# Reshaping a minibinder against a phage N-deoxyribosyltransferase

The target was an N-deoxyribosyltransferase, or possibly one domain of it, from an unclassified Caudoviricetes virus: MKKIYISQAMRGRKDSVIREERLEVIDLLKQKYDDVEILDSLIDDYPPSYIKKESLWYLAKSLEILAEADATYFIDGWSGCRGCEIEHLACEEYGIEIIHD

The starting design was a helical minibinder of 78 residues: MLSLAELFDLLRRYAEAGAPSEEVKPLFREMRRRMFRAERRGASPEEYEIFEAFEDLKAAYAESQGISAEEFFDLYYQ

Structure prediction before any mutation:
Amino acid sequence: MKKIYISQAMRGRKDSVIREERLEVIDLLKQKYDDVEILDSLIDDYPPSYIKKESLWYLAKSLEILAEADATYFIDGWSGCRGCEIEHLACEEYGIEIIHD
Amino acid sequence: MLSLAELFDLLRRYAEAGAPSEEVKPLFREMRRRMFRAERRGASPEEYEIFEAFEDLKAAYAESQGISAEEFFDLYYQ
């Protein structure tokens, strides 16, 4: 089972575009790999009230998921997005394969 | 607990009435959370209609506040 994390820029973008991009990549990855799990990167929890930097809290949750990944797919347009840039650096520094960037 | 439609209606009424950002921010965040959960399980056509209306509401609200889509994301989602 290959576990793949998808990194995608979301800031200022329409939800419908984000959804369609993600679904297209999931379909492509499932066709390319016989035994693949697309890691669910949805953070559907709230930061506790003591958290001062909520965007950093969300990124930390994403990094926990990234730690499970065998590979990461960066959807075109990721460059320049703060969260995606940090995830990309993490992949490079911690040896997570980048299959598309 | 409000349904997705009831939550959207509440948010729309607050946003259109010019409610303070501290009152609308949690509603925008909960709507986004509900949308992501619905998409995860396979949203119904009725839910997708609400999501399209939610997209329009976000755009209209950002315009009313004189902020960009990026600034809205930073202020209300982060």
């Amino acid at each position: 089972m290959k576990k793949i994390y998808i990194s995608q820029a979301m800031r200022g973008r329409k939800d419908s575009v984000i959804r369609e991009e993600r679904l297209e990549v999931i379909d492509l990855l499932k066709q390319k790999y016989d035994d693949v799990e697309i890691l669910d990167s949805l953070i559907d929890d709230y930061p506790p009230s003591y958290i001062k930097k909520e965007s950093l809290w969300y990124l930390a949750k994403s990094l926990e998921i990234l730690a499970e990944a065998d590979a990461t797919y960066f959807i075109d347009g990721w460059s320049g997005c703060r969260g995606c840039e940090i995830e990309h650096l993490a992949c490079e520094e911690y040896g997570i394969e980048i299959i598309h960037d | 607990m409000l349904s997705l439609a009831e939550l959207f209606d509440l948010l729309r009424r607050y946003a259109e009435a010019g409610a303070p950002s501290e009152e609308v921010k949690p509603l925008f965040r909960e709507m986004r959370r509900r949308m992501f959960r619905a998409e995860r399980r396979g949203a119904s056509p009725e839910e997708y209609e609400i999501f399209e209306a939610f997209e329009d509401l976000k755009a209209a609200y950002a315009e009313s506040q004189g902020i960009s889509a990026e600034e809205f994301f930073d202020l209300y989602y982060q």

The site combined loops and helices. The target's Met10, Arg11 and Gly12 met the binder's helix 4, while a stretch bearing target Asp40, Leu42, Asp44 and Tyr46 faced helix 2. Helical target residues, including Asp15, Arg19, Glu54 and Tyr58, made further contacts.

All structures and outcomes here are model predictions, so experiments might tell a different story. Each variant was built on, and compared with, the best design so far, called the incumbent.

## 1. E55V

Putting E55V into the binder made predicted affinity fall sharply. In helix 3, Glu55 had rested against the target's Lys14 and hydrogen-bonded to the backbone of target Asp15, despite the like charge nearby. The variant had no reliable pose. Valine cannot make that side-chain hydrogen bond, which probably mattered more than relieving the repulsion.

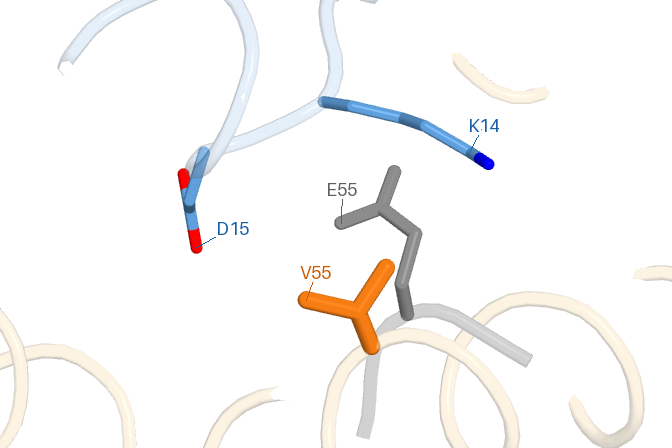
E55V beside target Lys14 and Asp15, with the old side chain gray, the new one orange and target residues blue. The close-ups each come from a single predicted structure, whose polar contacts are dashed; the description keeps to bonds found in a majority of the models.

## 2. R33A + F36D

Calculations indicated that R33A + F36D strongly disfavored complex formation. In helix 2, Arg33 had touched the target's Asp44 and Tyr46, and Phe36 had covered the target's Met10 and Leu42. No convincing complex emerged. A carboxylate is a poor partner for that greasy patch, though neither substitution was tested alone.

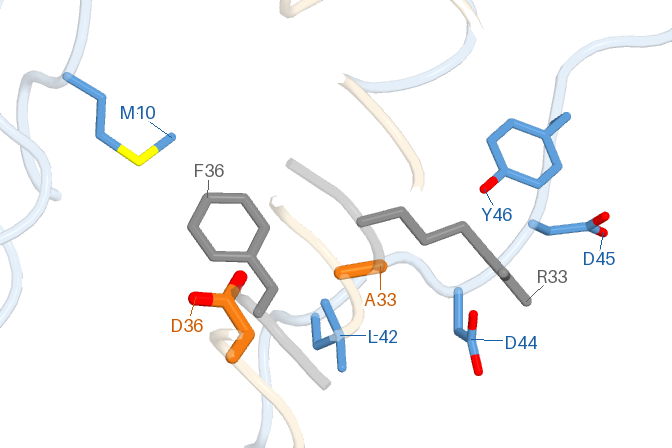
F36D and R33A with target Met10, Leu42, Asp44, Asp45 and Tyr46.

## 3. E70L

E70L made predicted binding weaker. Leucine lay against the target's Arg11 and Gly12, as the helix 4 glutamate had. Elsewhere, binder Phe36 lost contact with target Met10, and binder Arg37 with target Asp44. An acid may suit the neighboring arginine better, but the local contacts did not explain the decline.

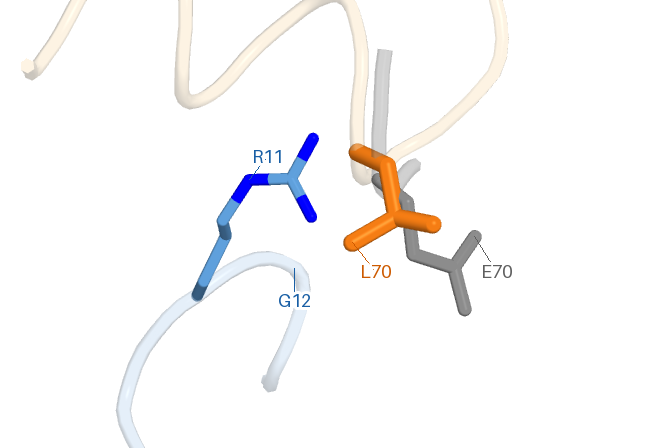
E70L next to target Arg11 and Gly12.

## 4. R40K + F73L + Q78Y

With R40K + F73L + Q78Y in the binder, computed affinity dropped steeply, and the variant could not be placed with confidence. Binder Arg40 had formed salt bridges with target Asp40 and Asp44 and a hydrogen bond to the backbone of target Leu42. Lysine keeps the charge but lacks arginine's broad hydrogen-bonding head. Binder Phe73, on target Met10 and Arg11, and Gln78, on target Ser55, changed too, so the cause remained open.

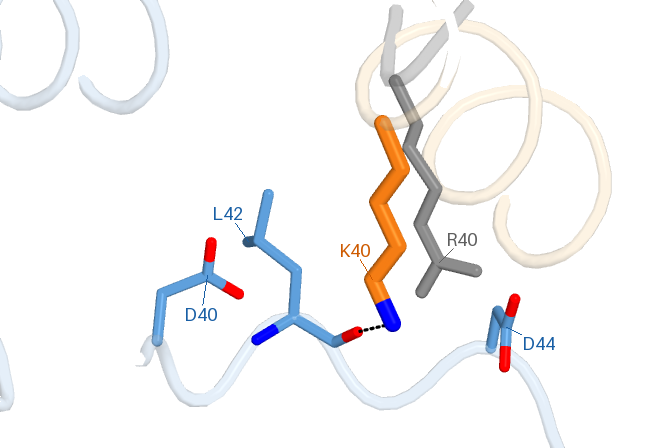
R40K with target Asp40, Leu42 and Asp44.

## 5. E30S + E55D

The calculations indicated that E30S + E55D favored complex formation, and this variant became the incumbent. In helix 2, Ser30 retained a link to target Tyr46, now through a backbone hydrogen bond. Binder Asp55 kept the glutamate's contacts and added hydrogen bonds to the backbone and side chain of target Ser16. A shorter acid may fit the exposed backbone at the start of this target helix, although the credit belonged to the pair.

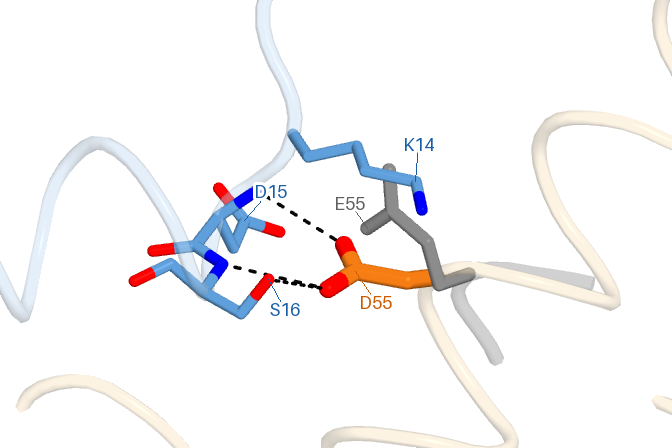
E55D with target Lys14, Asp15 and Ser16.

## 6. P26R

P26R made modelled binding stronger and was carried forward. Binder Pro26 had only grazed target Tyr46, and the arginine found no lasting partner. Farther away, binder Tyr77 gained packing and a hydrogen bond with target Asp15, while some other packing contacts disappeared. The benefit was probably indirect, perhaps because removing proline let helix 2 settle differently.

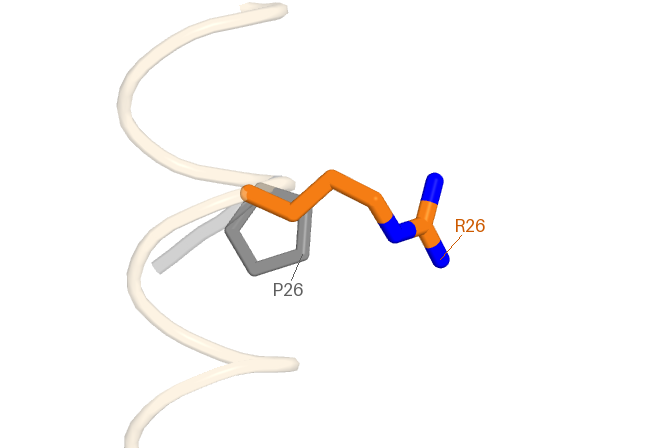
P26R, with no target residue close enough to be drawn.

## 7. Y48R + E70A + F73D

When Y48R + E70A + F73D went into the binder, predicted affinity plunged, leaving no dependable pose. Binder Tyr48 had leaned on target Arg19, so an arginine there risked repulsion. The other substitutions removed side chains that had covered the target's loop from Met10 to Gly12. Any of these changes could have contributed.

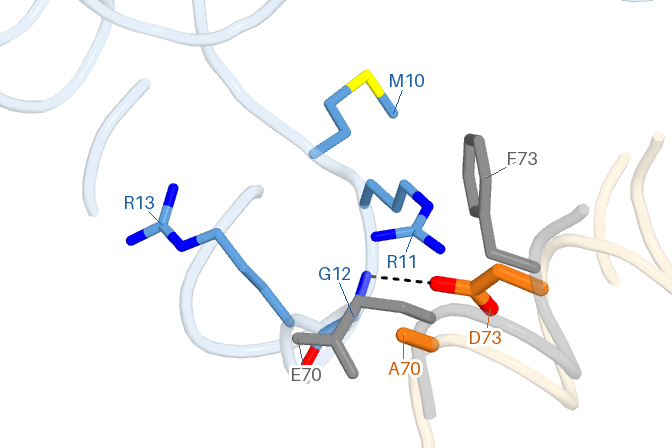
F73D and E70A beside target Met10, Arg11, Gly12 and Arg13.

## 8. R40K + K58H + Q78R

By calculation, R40K + K58H + Q78R heavily disfavored the complex, whose arrangement became uncertain. Besides altering binder Arg40, the variant replaced Lys58 in helix 3, a salt-bridge partner of target Asp15, and Gln78, which by then touched target Tyr58. Histidine is shorter than lysine and mostly neutral, so it plausibly could not sustain that bridge.

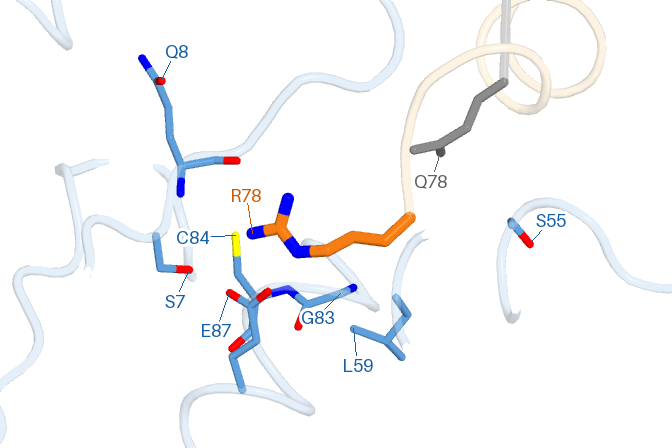
Q78R, with the variant laid onto the earlier design's pose, near target Ser7, Gln8, Ser55, Leu59, Gly83, Cys84 and Glu87.

## 9. R40N

R40N made predicted binding much weaker, and no trustworthy pose was found. This substitution isolated binder Arg40, which had bridged the target's Asp40 and Asp44 while gripping target Leu42. Short, neutral asparagine could not reproduce that network. With its neighbors unchanged, the binder appeared to depend on the arginine.

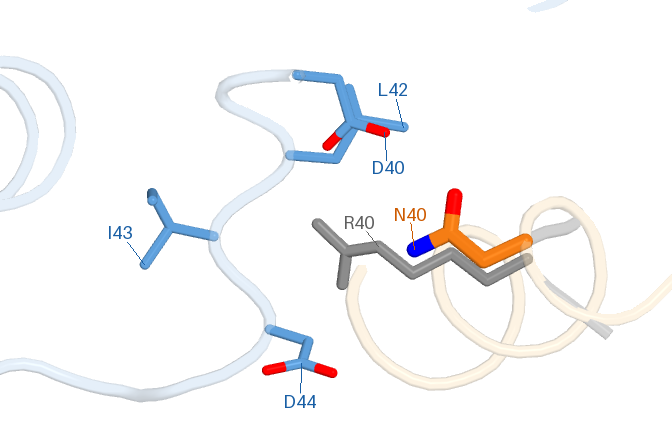
R40N, with the variant laid onto the earlier design's pose, near target Asp40, Leu42, Ile43 and Asp44.

## 10. E16A + R40N

Adding E16A + R40N to the binder lowered expected affinity drastically, again without a credible pose. Glu16, in helix 1, had made no persistent contact with the target. Trimming it evidently did not compensate for losing binder Arg40 and its salt bridges.

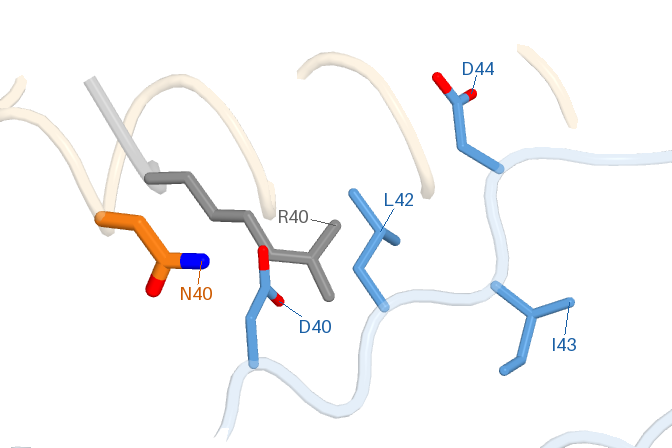
R40N facing target Asp40, Leu42, Ile43 and Asp44.

## 11. F73W + Y77H + Q78K

Calculations indicated that F73W + Y77H + Q78K disfavored complex formation. Binder Trp73 kept the contacts with target Met10 and Arg11 and also reached Gly12, while binder Lys78 stayed on target Tyr58. Binder His77, however, hardly reached target Asp15, losing the tyrosine's hydrogen bond. That loss may have outweighed the larger ring and a new salt bridge between binder Arg33 and target Asp45.

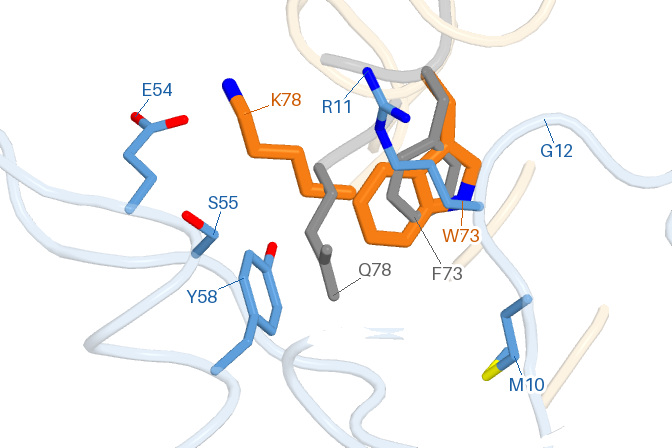
F73W and Q78K with target Met10, Arg11, Gly12, Glu54, Ser55 and Tyr58.

## 12. R29N + R37M + D55W

R29N + R37M + D55W made computed binding far weaker, with no well-defined complex. In helix 2, Arg29 and Arg37 had formed salt bridges with the target's Glu54 and Asp44, respectively, and neither replacement carried a charge. Tryptophan also put bulk where binder Asp55 had hydrogen-bonded to target Asp15 and Ser16. Several polar anchors were thus removed at once.

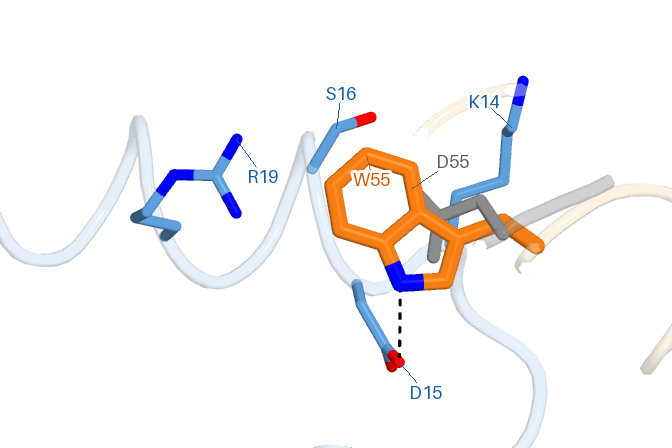
D55W with target Lys14, Asp15, Ser16 and Arg19.

## 13. F36L + F54I + F73I

With F36L + F54I + F73I in the binder, predicted affinity fell a long way, and the binder adopted a different pose. Its residue 36 moved from target Leu42 and Ile43 to Asp15 and Leu42, and residue 73 slid from target Met10 and Arg11 to Gly12 and Arg13. Binder residue 54 lost its faint contact with target Asp15. All the replacements were hydrophobic, suggesting that ring size or shape mattered somewhere among them.

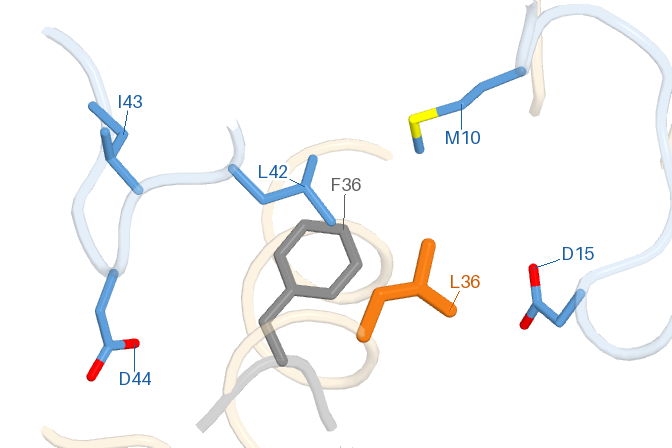
F36L with target Met10, Asp15, Leu42, Ile43 and Asp44.

## 14. F73D

The calculations showed F73D strongly disfavoring complex formation, with no pose that could be trusted. Binder Phe73 had lain across the target's Met10 and Arg11. Aspartate might have paired with that arginine, but the result suggested that this spot needed a broad nonpolar surface more than an opposite charge.

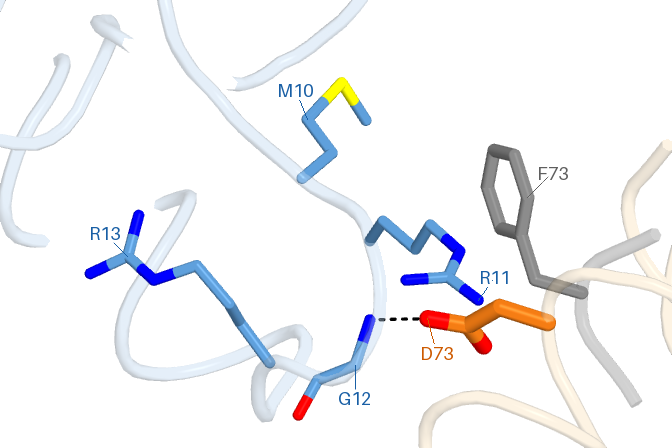
F73D beside target Met10, Arg11, Gly12 and Arg13.

## 15. R33A + E70A

R33A + E70A made predicted binding considerably weaker, and the docking became unreliable. Binder Arg33 had packed against target Asp44 and Tyr46, and binder Glu70 against target Arg11 and Gly12. Shortening both probably thinned separate parts of the interface, though their shares could not be separated.

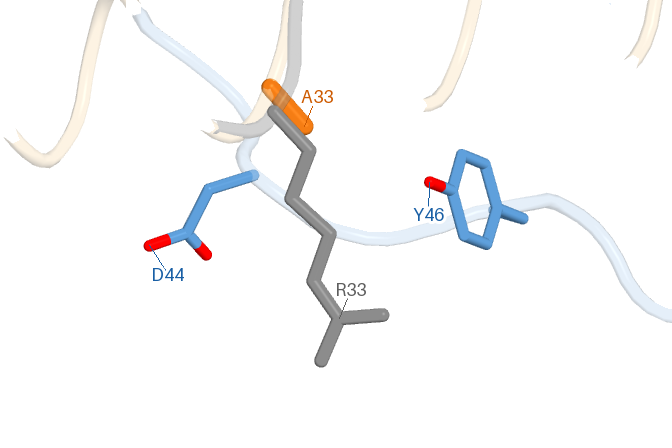
R33A, with the variant laid onto the earlier design's pose, near target Asp44 and Tyr46.

## 16. K25R + R32E + D74S

Putting K25R + R32E + D74S into the binder sharply reduced modelled affinity and left its placement unresolved. Binder Lys25 had paired with target Glu54, a role arginine could in principle keep. Binder Arg32 had only brushed target Met10 and Tyr58, but its charge was reversed. Serine could not maintain the salt bridge from binder Asp74 to target Arg11, another plausible cost.

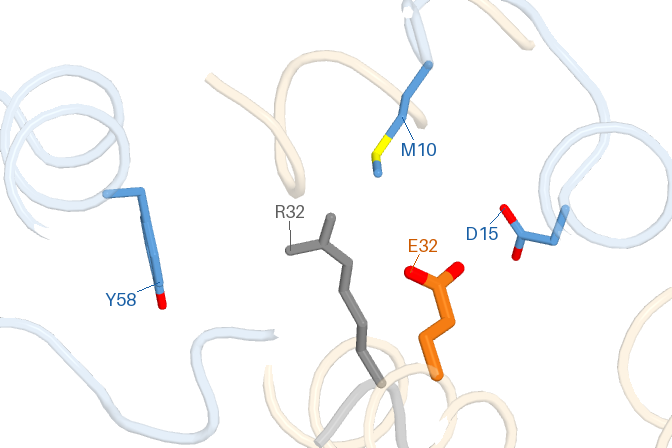
R32E with target Met10, Asp15 and Tyr58.

## 17. R33A + E39V + R40N

Calculations indicated that R33A + E39V + R40N favored complex formation, making this the new incumbent. The pose shifted. Binder Ala33 sat against target Leu42 and Asp44. Binder Val39 gave up the glutamate's salt bridge to target Arg19 and packed against both Arg19 and Arg22. Binder Asn40 hydrogen-bonded to target Arg22 and Asp40 and touched Ile38. Meanwhile, binder Arg26 reached target Tyr46, and binder Arg29 left target Tyr46 and Glu54 for a hydrogen bond to Tyr58.

R40N had fared badly alone, as had earlier combinations containing R33A. Together with E39V, these smaller side chains may have let helix 2 reseat where asparagine had suitable partners. E39V was never isolated, so it could not take sole credit.

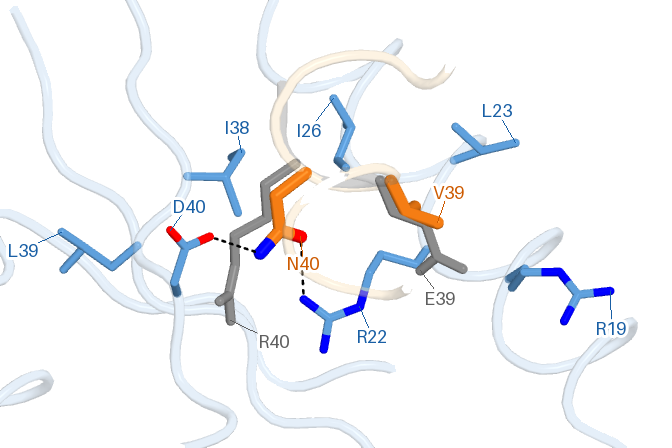
R40N and E39V, with the preceding binder laid onto the variant's pose, near target Arg19, Arg22, Leu23, Ile26, Ile38, Leu39 and Asp40.

## 18. F51H + E70L + F73Y

F51H + E70L + F73Y made predicted binding much weaker. In helix 3, His51 kept the packing against target Arg19 and added a hydrogen bond. Binder Leu70 touched target Arg11, binder Tyr73 stayed on target Met10 and Arg11, and binder Arg32 gained a salt bridge to target Asp15. These contacts did not explain the decline, although E70L had already been unfavorable in the earlier pose.

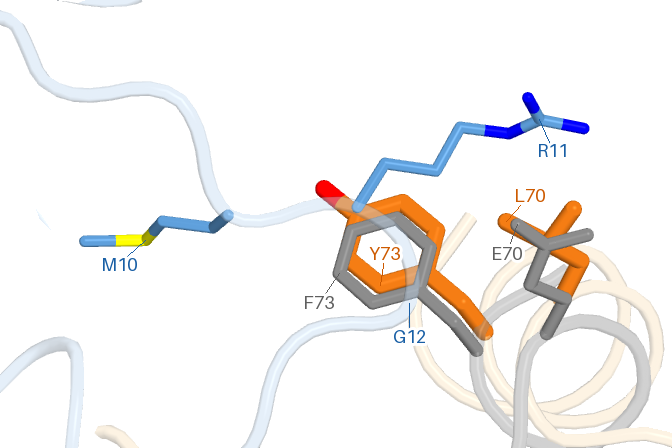
F73Y and E70L with target Met10, Arg11 and Gly12.

## What this target wants

The best design was variant 17, carrying P26R + E30S + R33A + E39V + R40N + E55D. Its interface was confidently modelled, and its predicted binding was far better than that of the starting design.

Its sequence was: MLSLAELFDLLRRYAEAGAPSEEVKRLFRSMRARMFRAVNRGASPEEYEIFEAFDDLKAAYAESQGISAEEFFDLYYQ

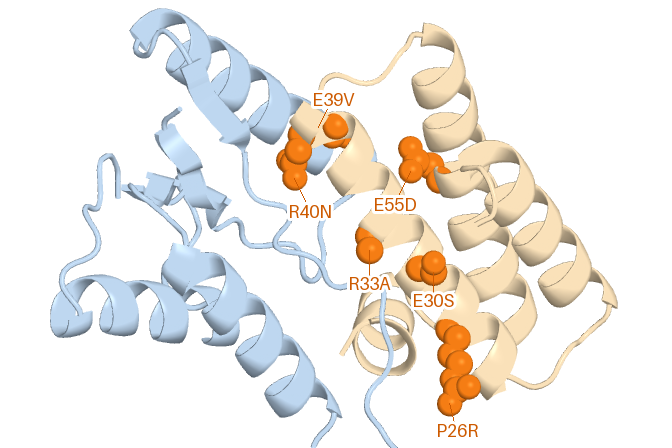
The whole final complex, with the target pale blue, the binder pale orange and side chains that differ from the start as orange spheres.

The predictions favored keeping phenylalanine at binder positions 36 and 73. In the final complex, Phe36 nestled among target Met10, Ile18, Arg19, Arg22 and Leu42, while Phe73 covered target Met10 and Arg11. Every variant that changed either ring lost ground, though only F73D was tested alone.

Around that core, the favored design paired charges: binder Lys25 with target Glu54, Arg37 with target Asp40, Asp55 with target Arg19, Lys58 with target Asp15, and Asp74 with target Arg11. The predictions preferred an acid at binder position 55, arginine over proline at 26, and glutamate over leucine at 70.

Binder position 40 depended on context. The original pose favored arginine, whereas the shifted pose favored asparagine alongside small, nonpolar Ala33 and Val39. The predictions argued against shrinking position 40 by itself, placing acids on the hydrophobic patches, or making position 55 hydrophobic.